# HTH marR-type domain-containing protein: minibinder candidates

Target, HTH marR-type domain-containing protein from Burkholderiaceae: MHISPPRHDDCFAVRQAARHISQLYERHLSAVQITPTQFSIVSALERMPDMTMAELAQAMVMERTTLVRVLQPLVRSGLVMTKLGGPCQRRLQLTLTEGGRTRLADALRHWQAAQEEFEAKFGRQQAARLRRELFRLTSE

Starting design, a 79-residue minibinder: PRHAIARAARRAARLIRQGDAEGAQTVINRVLAEYGDILTPAERRRYLRLAERIHAGLPDDADPDLRDDALFAIVMLRM

Structure prediction before any mutation:
């Protein structure tokens, strides 16, 4: 017997929705061996290359310790690399490798298929409204 | 590159003993950026111990950027 979730618990509702949609995206992205979180990181680095760890953690809405652990397999597999940057060339910055750019390019059609499946089931307008509200929620 | 990697480790160790955590971490950052993909397991262990000494010695109010770089070095070198 499945226990019904609390209707008034906003945290539970968001966490339940995140788990549900993540499973959908995982099915599509597994074909190119990238998780949804890894896809988001790689996409962020493609848009804004040469981020510090603090900048990427902020962009991902992620604790620094969590980000470093998620980055570990990306660096080990050669999709992300470090370089020196910033004023005085003293800070580690994260950047996408050529392999990372190739993996992102391969993943985009799978990601788009996930987007299309979600929007077909939930509704295109409804998905756009949900996205706007969620980005409002996570913005400063 | 073996000689440069070993020299950098000795320099980082000296800077740690002198209380210059920022200088020591800068040396480690450079090694990771230039030689990270070719470090031997022994070199990785040596740099891991250095990064751990830096991180453990940082006060609670240390520069967050310095703390972040030390944490990153530890996680990457444990691979």
């Amino acid at each position: 017997m499945h226990i019904s979730p609390p209707r008034h618990d906003d945290c539970f509702a968001v966490r339940q929705a995140a788990r549900h949609i993540s499973q959908l995206y995982e099915r599509h992205l597994s074909a190119v061996q990238i998780t949804p979180t890894q896809f988001s990181i790689v996409s962020a680095l493609e848009r804004m290359p040469d981020m510090t760890m603090a900048e990427l953690a902020q962009a991902m809405v992620m604790e620094r310790t969590t980000l470093v652990r998620v980055l570990q397999p990306l660096v080990r597999s050669g999709l992300v690399m470090t370089k020196l940057g910033g004023p005085c060339q003293r800070r580690l910055q994260l950047t996408l490798t050529e392999g990372g750019r190739t993996r992102l390019a391969d993943a985009l059609r799978h990601w788009q298929a996930a987007q299309e499946e979600f929007e077909a089931k939930f509704g295109r307008q409804q998905a756009a409204r949900l996205r706007r509200e969620l980005f409002r929620l996570t913005s400063e | 590159p073996r000689h440069a990697i070993a020299r950098a480790a000795r320099r980082a160790a000296r800077l740690i003993r002198q209380g210059d955590a920022e200088g020591a971490q800068t040396v480690i950052n450079r090694v990771l950026a230039e030689y990270g993909d070719i470090l031997t397991p022994a070199e990785r262990r040596r740099y891991l111990r250095l990064a751990e000494r830096i991180h453990a010695g940082l006060p609670d109010d240390a520069d967050p950027d310095l703390r972040d770089d030390a944490l990153f070095a530890i996680v990457m070198l444990r691979m």

Everything below is computed: no binder described here was made or tested, and the structures and binding effects alike are predictions.

## 1. A33Y

The first candidate changed A33, in the binder's helix 2. This small side chain lay against K83 and L84, on the target's strands. The swap put a large aromatic ring with a hydroxyl group in its place.

A33Y is predicted to diminish binding, and the running best stayed as it was. The variant's complex was not modelled confidently, so its new contacts cannot be read. A likely reason is size: tyrosine is far bulkier than alanine, and the space beside the strands may not hold it.

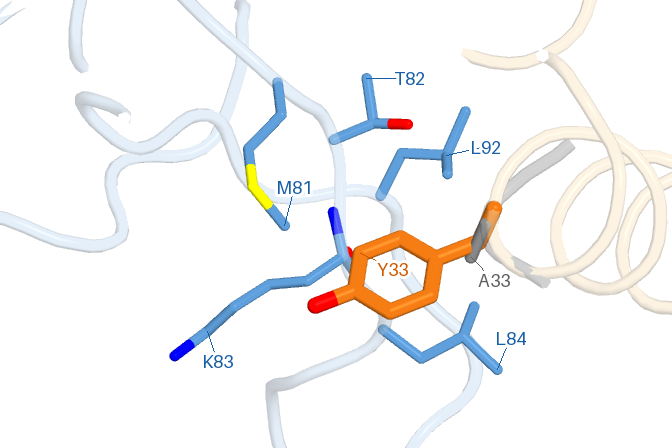
A33Y laid onto the earlier design's pose, with the old side chain in gray, the new one in orange and target residues M81, T82, K83, L84 and L92 in blue. These views use one predicted model apiece and draw its polar contacts as dashes; a bond that most other predictions lack is treated as absent in the text.

## 2. M76I

M76 sits in helix 4 of the binder, where it packed against Q72 and V75 on a target helix. The swap to isoleucine kept the side chain nonpolar but made it branched and less flexible.

Predicted binding is essentially unchanged, and the swap was not carried forward. I76 still met target V75 but no longer Q72. Around it, binder F72 picked up target L71, and binder M79 picked up target V75. One greasy side chain probably stood in for another, with the neighbors making up the difference.

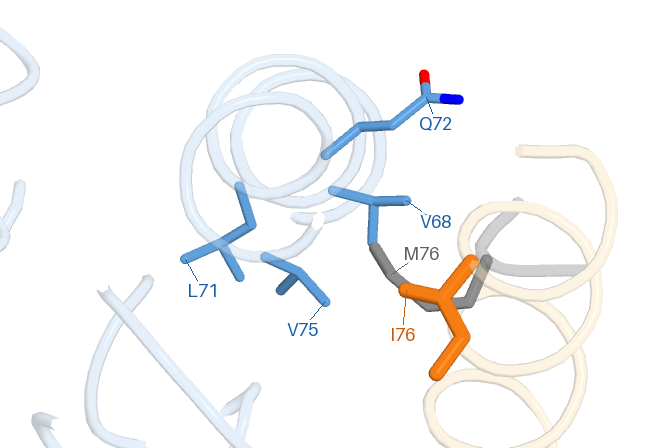
M76I beside target residues V68, L71, Q72 and V75.

## 3. L71I

L71, also in helix 4, packed on target T65. Isoleucine has the same atoms as leucine in a different branching pattern, so this swap altered shape while leaving size and polarity alone.

The swap is predicted to be tolerated, with no real change in binding, and the running best was kept. I71 made no lasting contact with the target. In this version of the design, the leucine's touch on T65 probably contributed little.

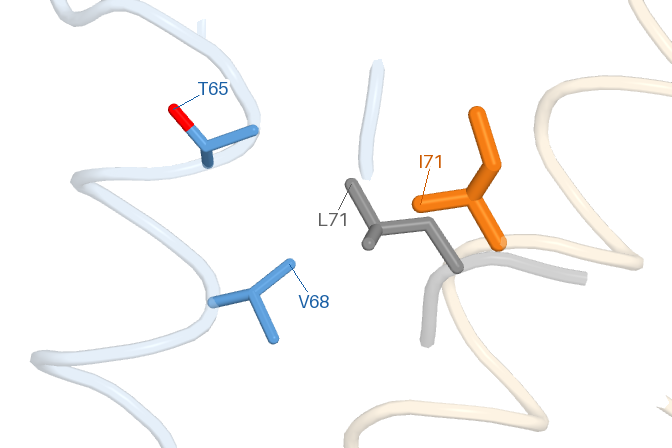
L71I beside target residues T65 and V68.

## 4. M79P

M79 is the binder's last residue, in the loop after helix 4. Its long side chain packed on target Q72 and R76. Proline is shorter and much more rigid.

M79P is predicted to boost binding strongly, and it became the new running best. P79 itself only grazed target R76. The gains lay next to it: the backbones of binder M76 and R78 both formed hydrogen bonds to R76. Binder R44 also came near R76, a pairing of like charges that should not help. The stiffer chain end may favor the backbone bonds, though the contacts do not prove it.

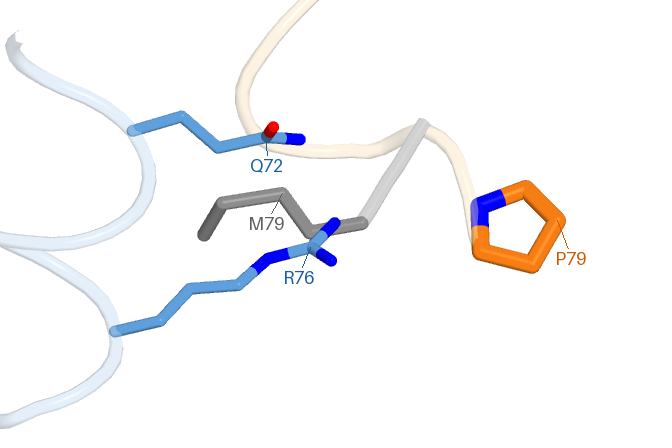
M79P beside target residues Q72 and R76.

## 5. V75M

V75, in helix 4, packed on target V68 and Q72, and its backbone hydrogen-bonded to Q72. The swap brought in a longer, more flexible side chain, also nonpolar.

Predicted binding is sharply reduced, so V75 stayed. M75 kept the backbone bond and the contact with V68 but lost its packing on Q72. Elsewhere, binder E22 lost a salt bridge with target R91, and binder M76 lost target L71. The extra length probably suits this closely packed spot poorly.

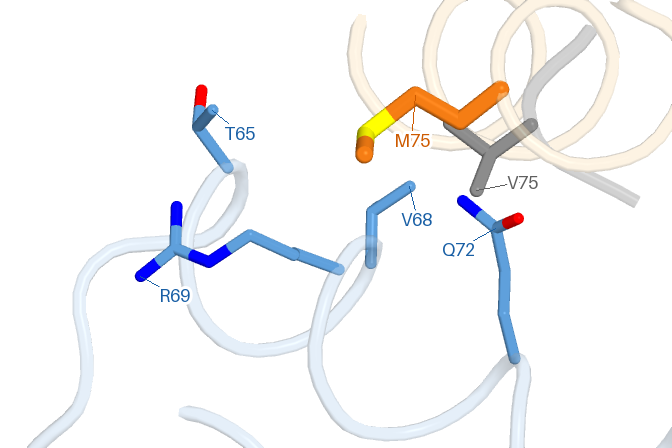
V75M beside target residues T65, V68, R69 and Q72.

## 6. D68E

In helix 4, D68 packed on target R64 and formed a salt bridge with it. Glutamate carries the same negative charge on a side chain one carbon longer.

The swap is predicted to be severely damaging, and D68 was retained. No reliable pose came out for E68, so the fate of the salt bridge is unknown. Since the charge did not change, the added length is the likely problem.

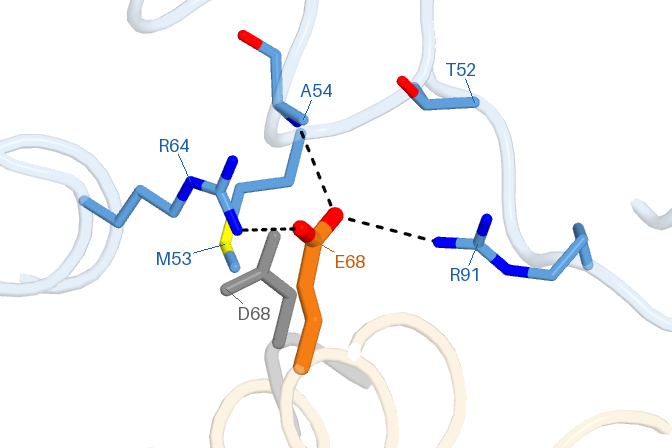
D68E beside target residues T52, M53, A54, R64 and R91.

## 7. N29D

N29 lies in helix 2. Its side chain hydrogen-bonded to the backbone of target R90 and also packed on L92. Aspartate is nearly the same size but swaps the neutral amide for a negative charge.

N29D is predicted to bind much worse than the running best, which did not change. The model gave no trustworthy placement for D29. Target R90 and R91 are positively charged, so an acid here might look attractive, but the prediction suggests that charge does not replace what the amide provides.

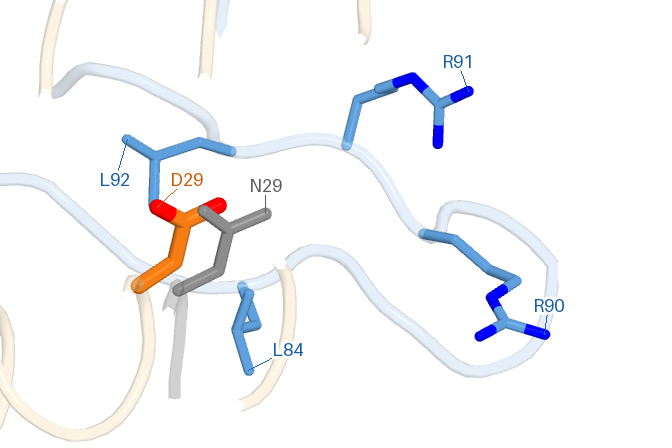
N29D beside target residues L84, R90, R91 and L92.

## 8. N29F/M76V

This candidate made two swaps. N29, with its side-chain bond to the backbone of R90 and its packing on L92, became phenylalanine. M76, which by now packed on target L71, Q72 and V75 and made a backbone hydrogen bond to R76, became valine.

Together they are predicted to diminish binding greatly, and neither was kept. The complex was too uncertain for its contacts to be read. Phenylalanine cannot make the side-chain hydrogen bond of N29, which may account for part of the loss, but the pair does not show how much each swap contributed.

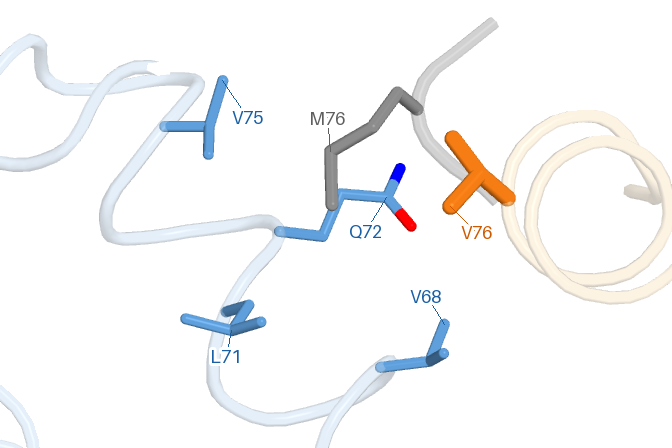
M76V beside target residues V68, L71, Q72 and V75.

## 9. R44E/F72Y

R44, in helix 3, sat near target R76 with the same charge. F72, in helix 4, was buried against target M53, T82, L92 and L94. The first swap reversed a charge, and the second added a hydroxyl group to the ring.

Predicted binding is heavily reduced, and both original residues stayed. Neither new side chain was placed with confidence. Glutamate near R76 looks reasonable on charge alone, whereas a hydroxyl among mostly nonpolar target residues could be costly. That is only an inference, because the swaps were not separated.

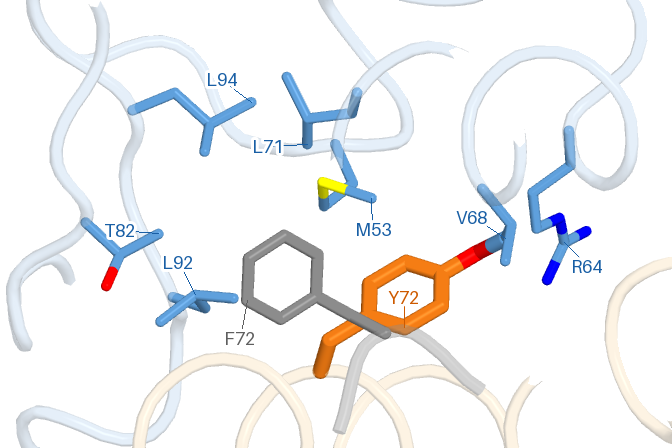
F72Y beside target residues M53, R64, V68, L71, T82, L92 and L94.

## 10. D65W

D65 is in helix 4. In the running best it made only light contact with target A54 and R91. Tryptophan replaced this small acid with a large, uncharged aromatic side chain.

The swap is predicted to be badly damaging, and D65 remained. No dependable pose was found for W65. Its bulk and the loss of a negative charge near R91 both point the same way, although the light contacts of D65 do not explain so large a drop.

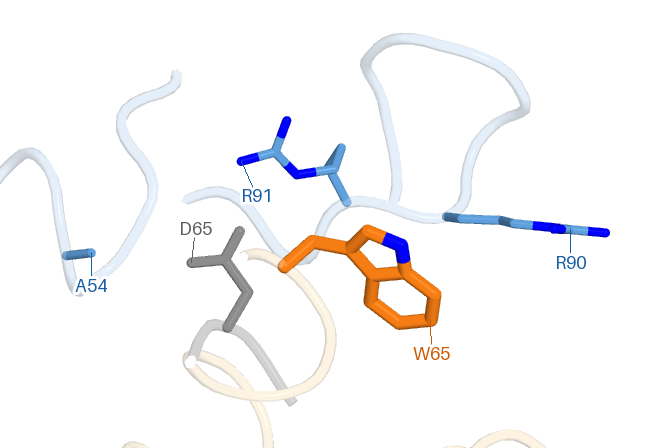
D65W beside target residues A54, R90 and R91.

## 11. N29I

Here N29 was changed on its own again. The asparagine, bonded through its side chain to the backbone of R90 and packed on L92, gave way to a nonpolar, branched isoleucine.

N29I is predicted to bind far worse, and the running best held. The binder shifted on the target, and I29 had no stable contact there. Binder D65 gained a salt bridge with R91, but E22 lost its own with R91, T26 came away from R90, and R30 came away from L84. Isoleucine cannot replace the side-chain hydrogen bond, which probably helps hold helix 2 in place.

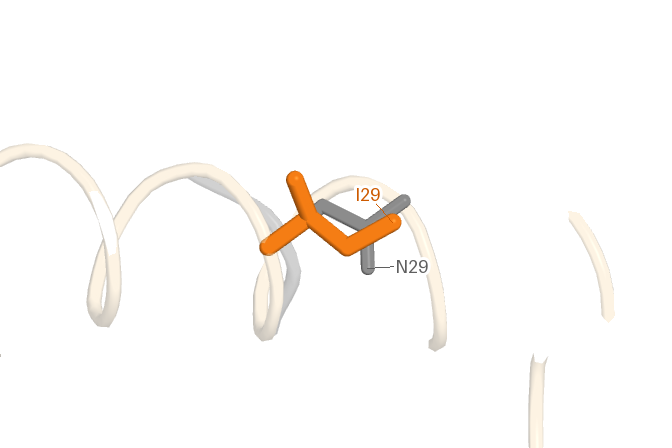
N29I with the old binder laid onto the new pose, where no target residue lies close enough to be drawn.

## 12. A33L

A33 came up again, still packing on target K83 and L84. Leucine is larger than alanine and wholly nonpolar.

Predicted binding is reduced, though less drastically than for N29I, and A33 was kept. L33 touched L84 but not K83. Binder D69 exchanged its salt bridge with R91 for a side-chain hydrogen bond to the backbone of L92, while F72 lost L94 and M76 lost L71. Leucine may be too large here, pushing neighboring contacts out of place.

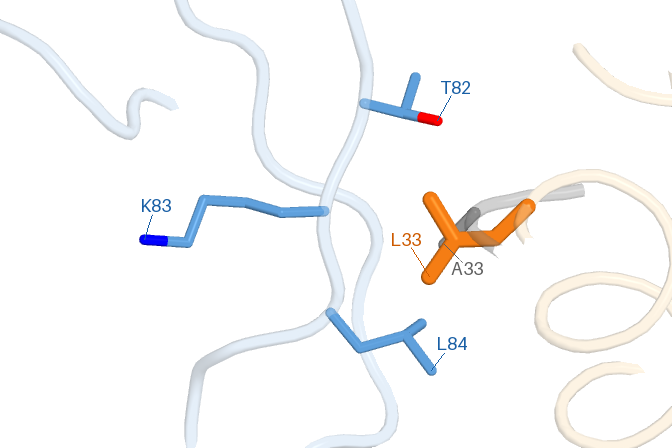
A33L beside target residues T82, K83 and L84.

## 13. F72W

F72, packed on target M53, T82, L92 and L94, was replaced by tryptophan, a larger aromatic residue.

F72W is predicted to diminish binding severely, and it was not adopted. W72 kept all four contacts and added V68, L71 and V75. Other parts of the interface suffered: A33 lost K83, D69 lost its salt bridge with R91, and M76 lost L71. More contact at one position did not mean better predicted binding, probably because the larger ring disturbed its surroundings.

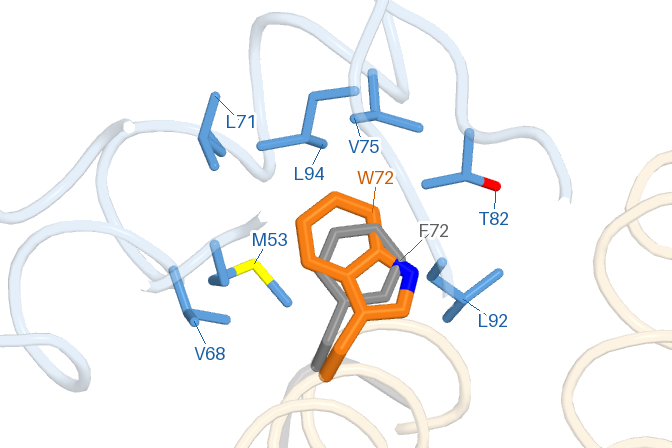
F72W beside target residues M53, V68, L71, V75, T82, L92 and L94.

## 14. E22D

E22, in helix 2, formed salt bridges with target R90 and R91. Aspartate keeps the negative charge on a side chain one carbon shorter.

The swap is predicted to be advantageous by a plain margin, and E22D joined the running best. D22 held both salt bridges. Binder D69 gained a side-chain hydrogen bond to the backbone of L92, and F72 gained V75, while A33 lost its packing on K83. The shorter acid may let the helices settle a little better.

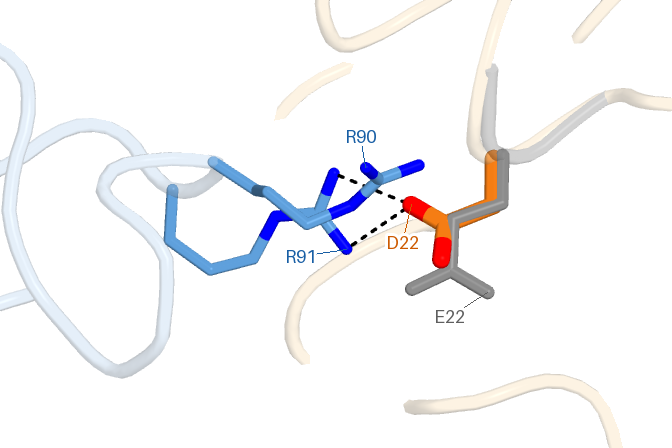
E22D beside target residues R90 and R91.

## 15. T26D/L71Y

T26, in helix 2, packed on target R90 and hydrogen-bonded to R91. L71, in helix 4, packed on T65 and V68. The first swap introduced an acid, and the second a large aromatic ring with a hydroxyl.

The pair is predicted to bind much worse, so both positions reverted to the running best. Neither replacement had a reliable pose. An acid facing two arginines is not an obvious mismatch, and tyrosine is much bulkier than leucine, but nothing here shows which swap did the harm.

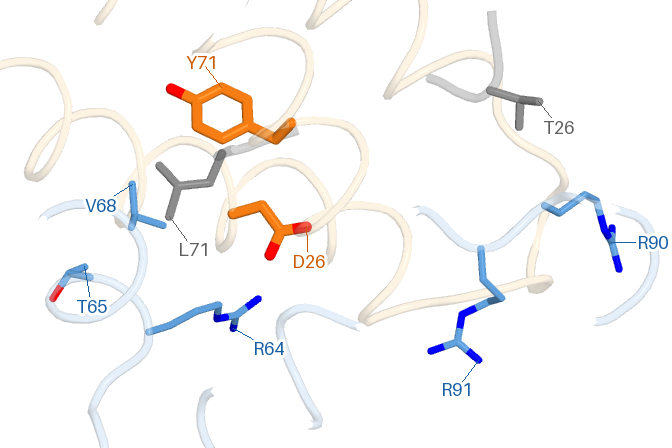
L71Y and T26D beside target residues R64, T65, V68, R90 and R91.

## 16. D22E/D69M

D22 formed salt bridges with target R90 and R91. D69, in helix 4, packed on R91 and L92, with a salt bridge to R91 and a side-chain hydrogen bond to the backbone of L92. This candidate restored the longer acid at 22 and put a nonpolar methionine at 69.

Predicted binding is greatly reduced, and the running best stood. The binder adopted a different pose in which neither new residue held on to the target. Methionine has no charge to offer R91, which may matter a good deal, but D69M was not tried alone.

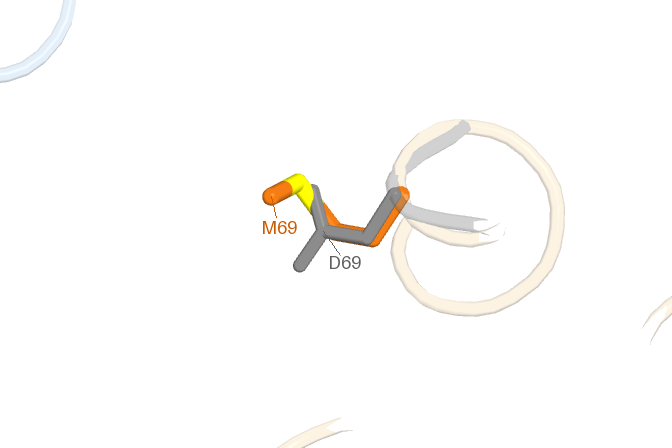
D69M with the old binder laid onto the new pose, where no target residue lies close enough to be drawn.

## 17. D22S/N29R

D22, with its salt bridges to R90 and R91, became a small neutral serine. N29, bonded to the backbone of R90 and packed on L92, became a long, positively charged arginine.

The combination is predicted to be highly damaging, and neither swap was retained. Its pose was too uncertain to interpret. Removing a negative charge and adding a positive one beside two target arginines should create repulsion, a likely shared cause that cannot be divided between the two.

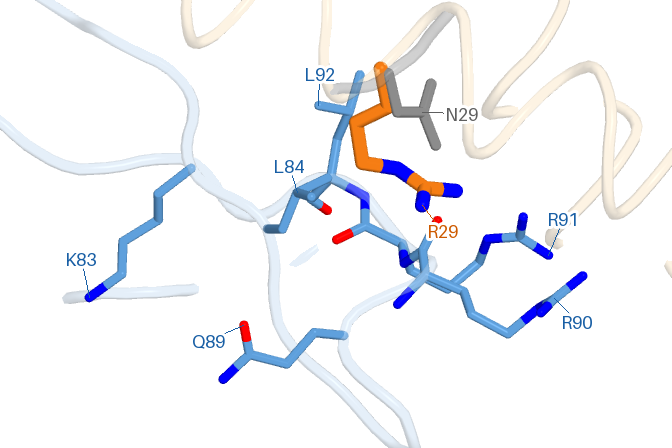
N29R laid onto the earlier design's pose, beside target residues K83, L84, Q89, R90, R91 and L92.

## 18. L66Q/L71M

L66, in helix 4, just brushed target R91, while L71 packed on T65 and V68. Glutamine made the first position polar. Methionine kept the second nonpolar but more flexible.

Together the swaps are predicted to diminish binding by a wide margin, and both leucines stayed. Q66 and M71 had no lasting target contact. Binder D65 also lost R91, D68 lost M53, and D69 lost its hydrogen bond to the backbone of L92. Helix 4 seems to have lost part of its grip, but the responsible swap cannot be identified.

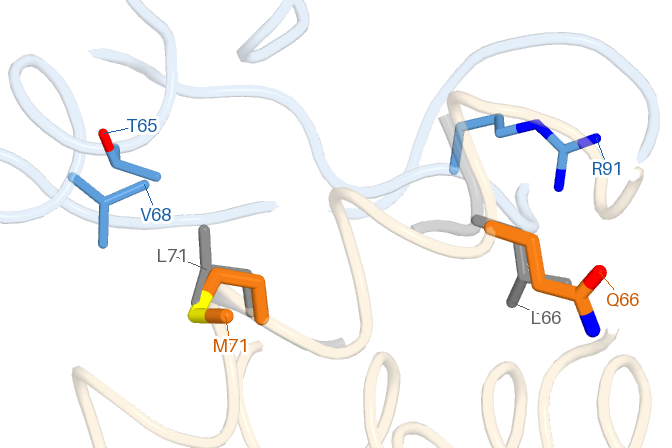
L71M and L66Q beside target residues T65, V68 and R91.

## 19. A33V/Y47F

A33 now made only slight contact with target T82 and K83. Y47, in helix 3, did not touch the target. Valine added modest nonpolar bulk at 33, and phenylalanine removed the hydroxyl at 47.

Predicted binding is strongly improved, and both swaps were carried into the running best. V33 packed on T82, K83 and L84, while F47 still made no target contact. Binder F72 lost L94. Valine may fill the space beside the strands without crowding it, but any effect of Y47F within the binder cannot be separated out.

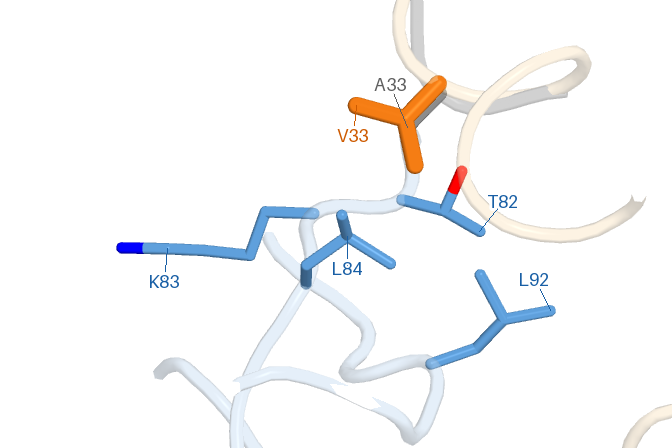
A33V beside target residues T82, K83, L84 and L92.

## Final design

The last candidate was the overall best, with predicted binding far stronger than the starting design's. It carries E22D, A33V, Y47F and M79P.

Final design: PRHAIARAARRAARLIRQGDADGAQTVINRVLVEYGDILTPAERRRFLRLAERIHAGLPDDADPDLRDDALFAIVMLRP

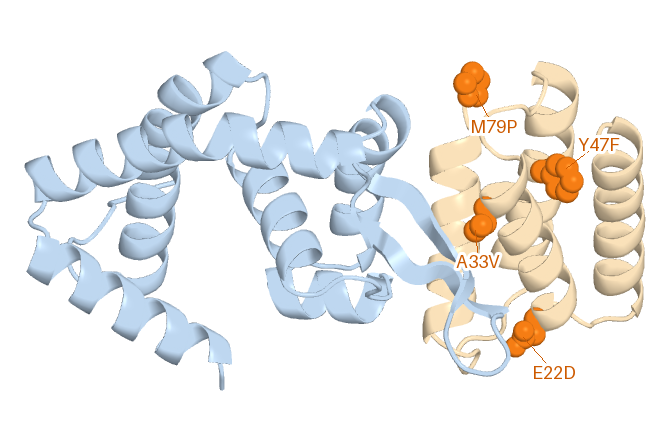
The whole final complex, with the target in pale blue, the binder in pale orange and the side chains that differ from the start as orange spheres.

## What this target wants from a binder

The predictions favor a binder that meets the target's arginines with well-placed short acids and its nonpolar surface with side chains of the right size. In helix 2, D22 faced target R90 and R91, and aspartate was favored over glutamate. N29 called for asparagine: acidic and branched nonpolar replacements each failed in the predictions on their own, and aromatic and basic ones failed in combinations. T26 also served R90 and R91, but its one replacement was tested only alongside another swap.

Position 33, against T82, K83 and L84, favored modest bulk. Leucine and tyrosine were predicted to be worse than alanine, while valine appeared in a much better candidate that also carried Y47F.

In helix 4, D68 paired with target R64, and even glutamate was predicted to be a poor substitute. D65 did not accept tryptophan, and D69 is best left acidic, though its replacement was never isolated. F72 filled a largely nonpolar site around M53, V68, V75, T82 and L92. Tryptophan was clearly disfavored there, and tyrosine failed only as part of a pair. V75 favored its compact side chain over methionine. L71 and M76 each tolerated isoleucine in the starting design, but that tolerance was not rechecked in later versions.

At the chain end, proline at 79 was strongly favored, alongside backbone hydrogen bonds from M76 and R78 to target R76. Overall, the predictions advise against oversized side chains at 33 and 72, against lengthening D68, and against giving up the side-chain hydrogen bond of N29. They also show that added contacts, as with F72W, are no guarantee of better predicted binding.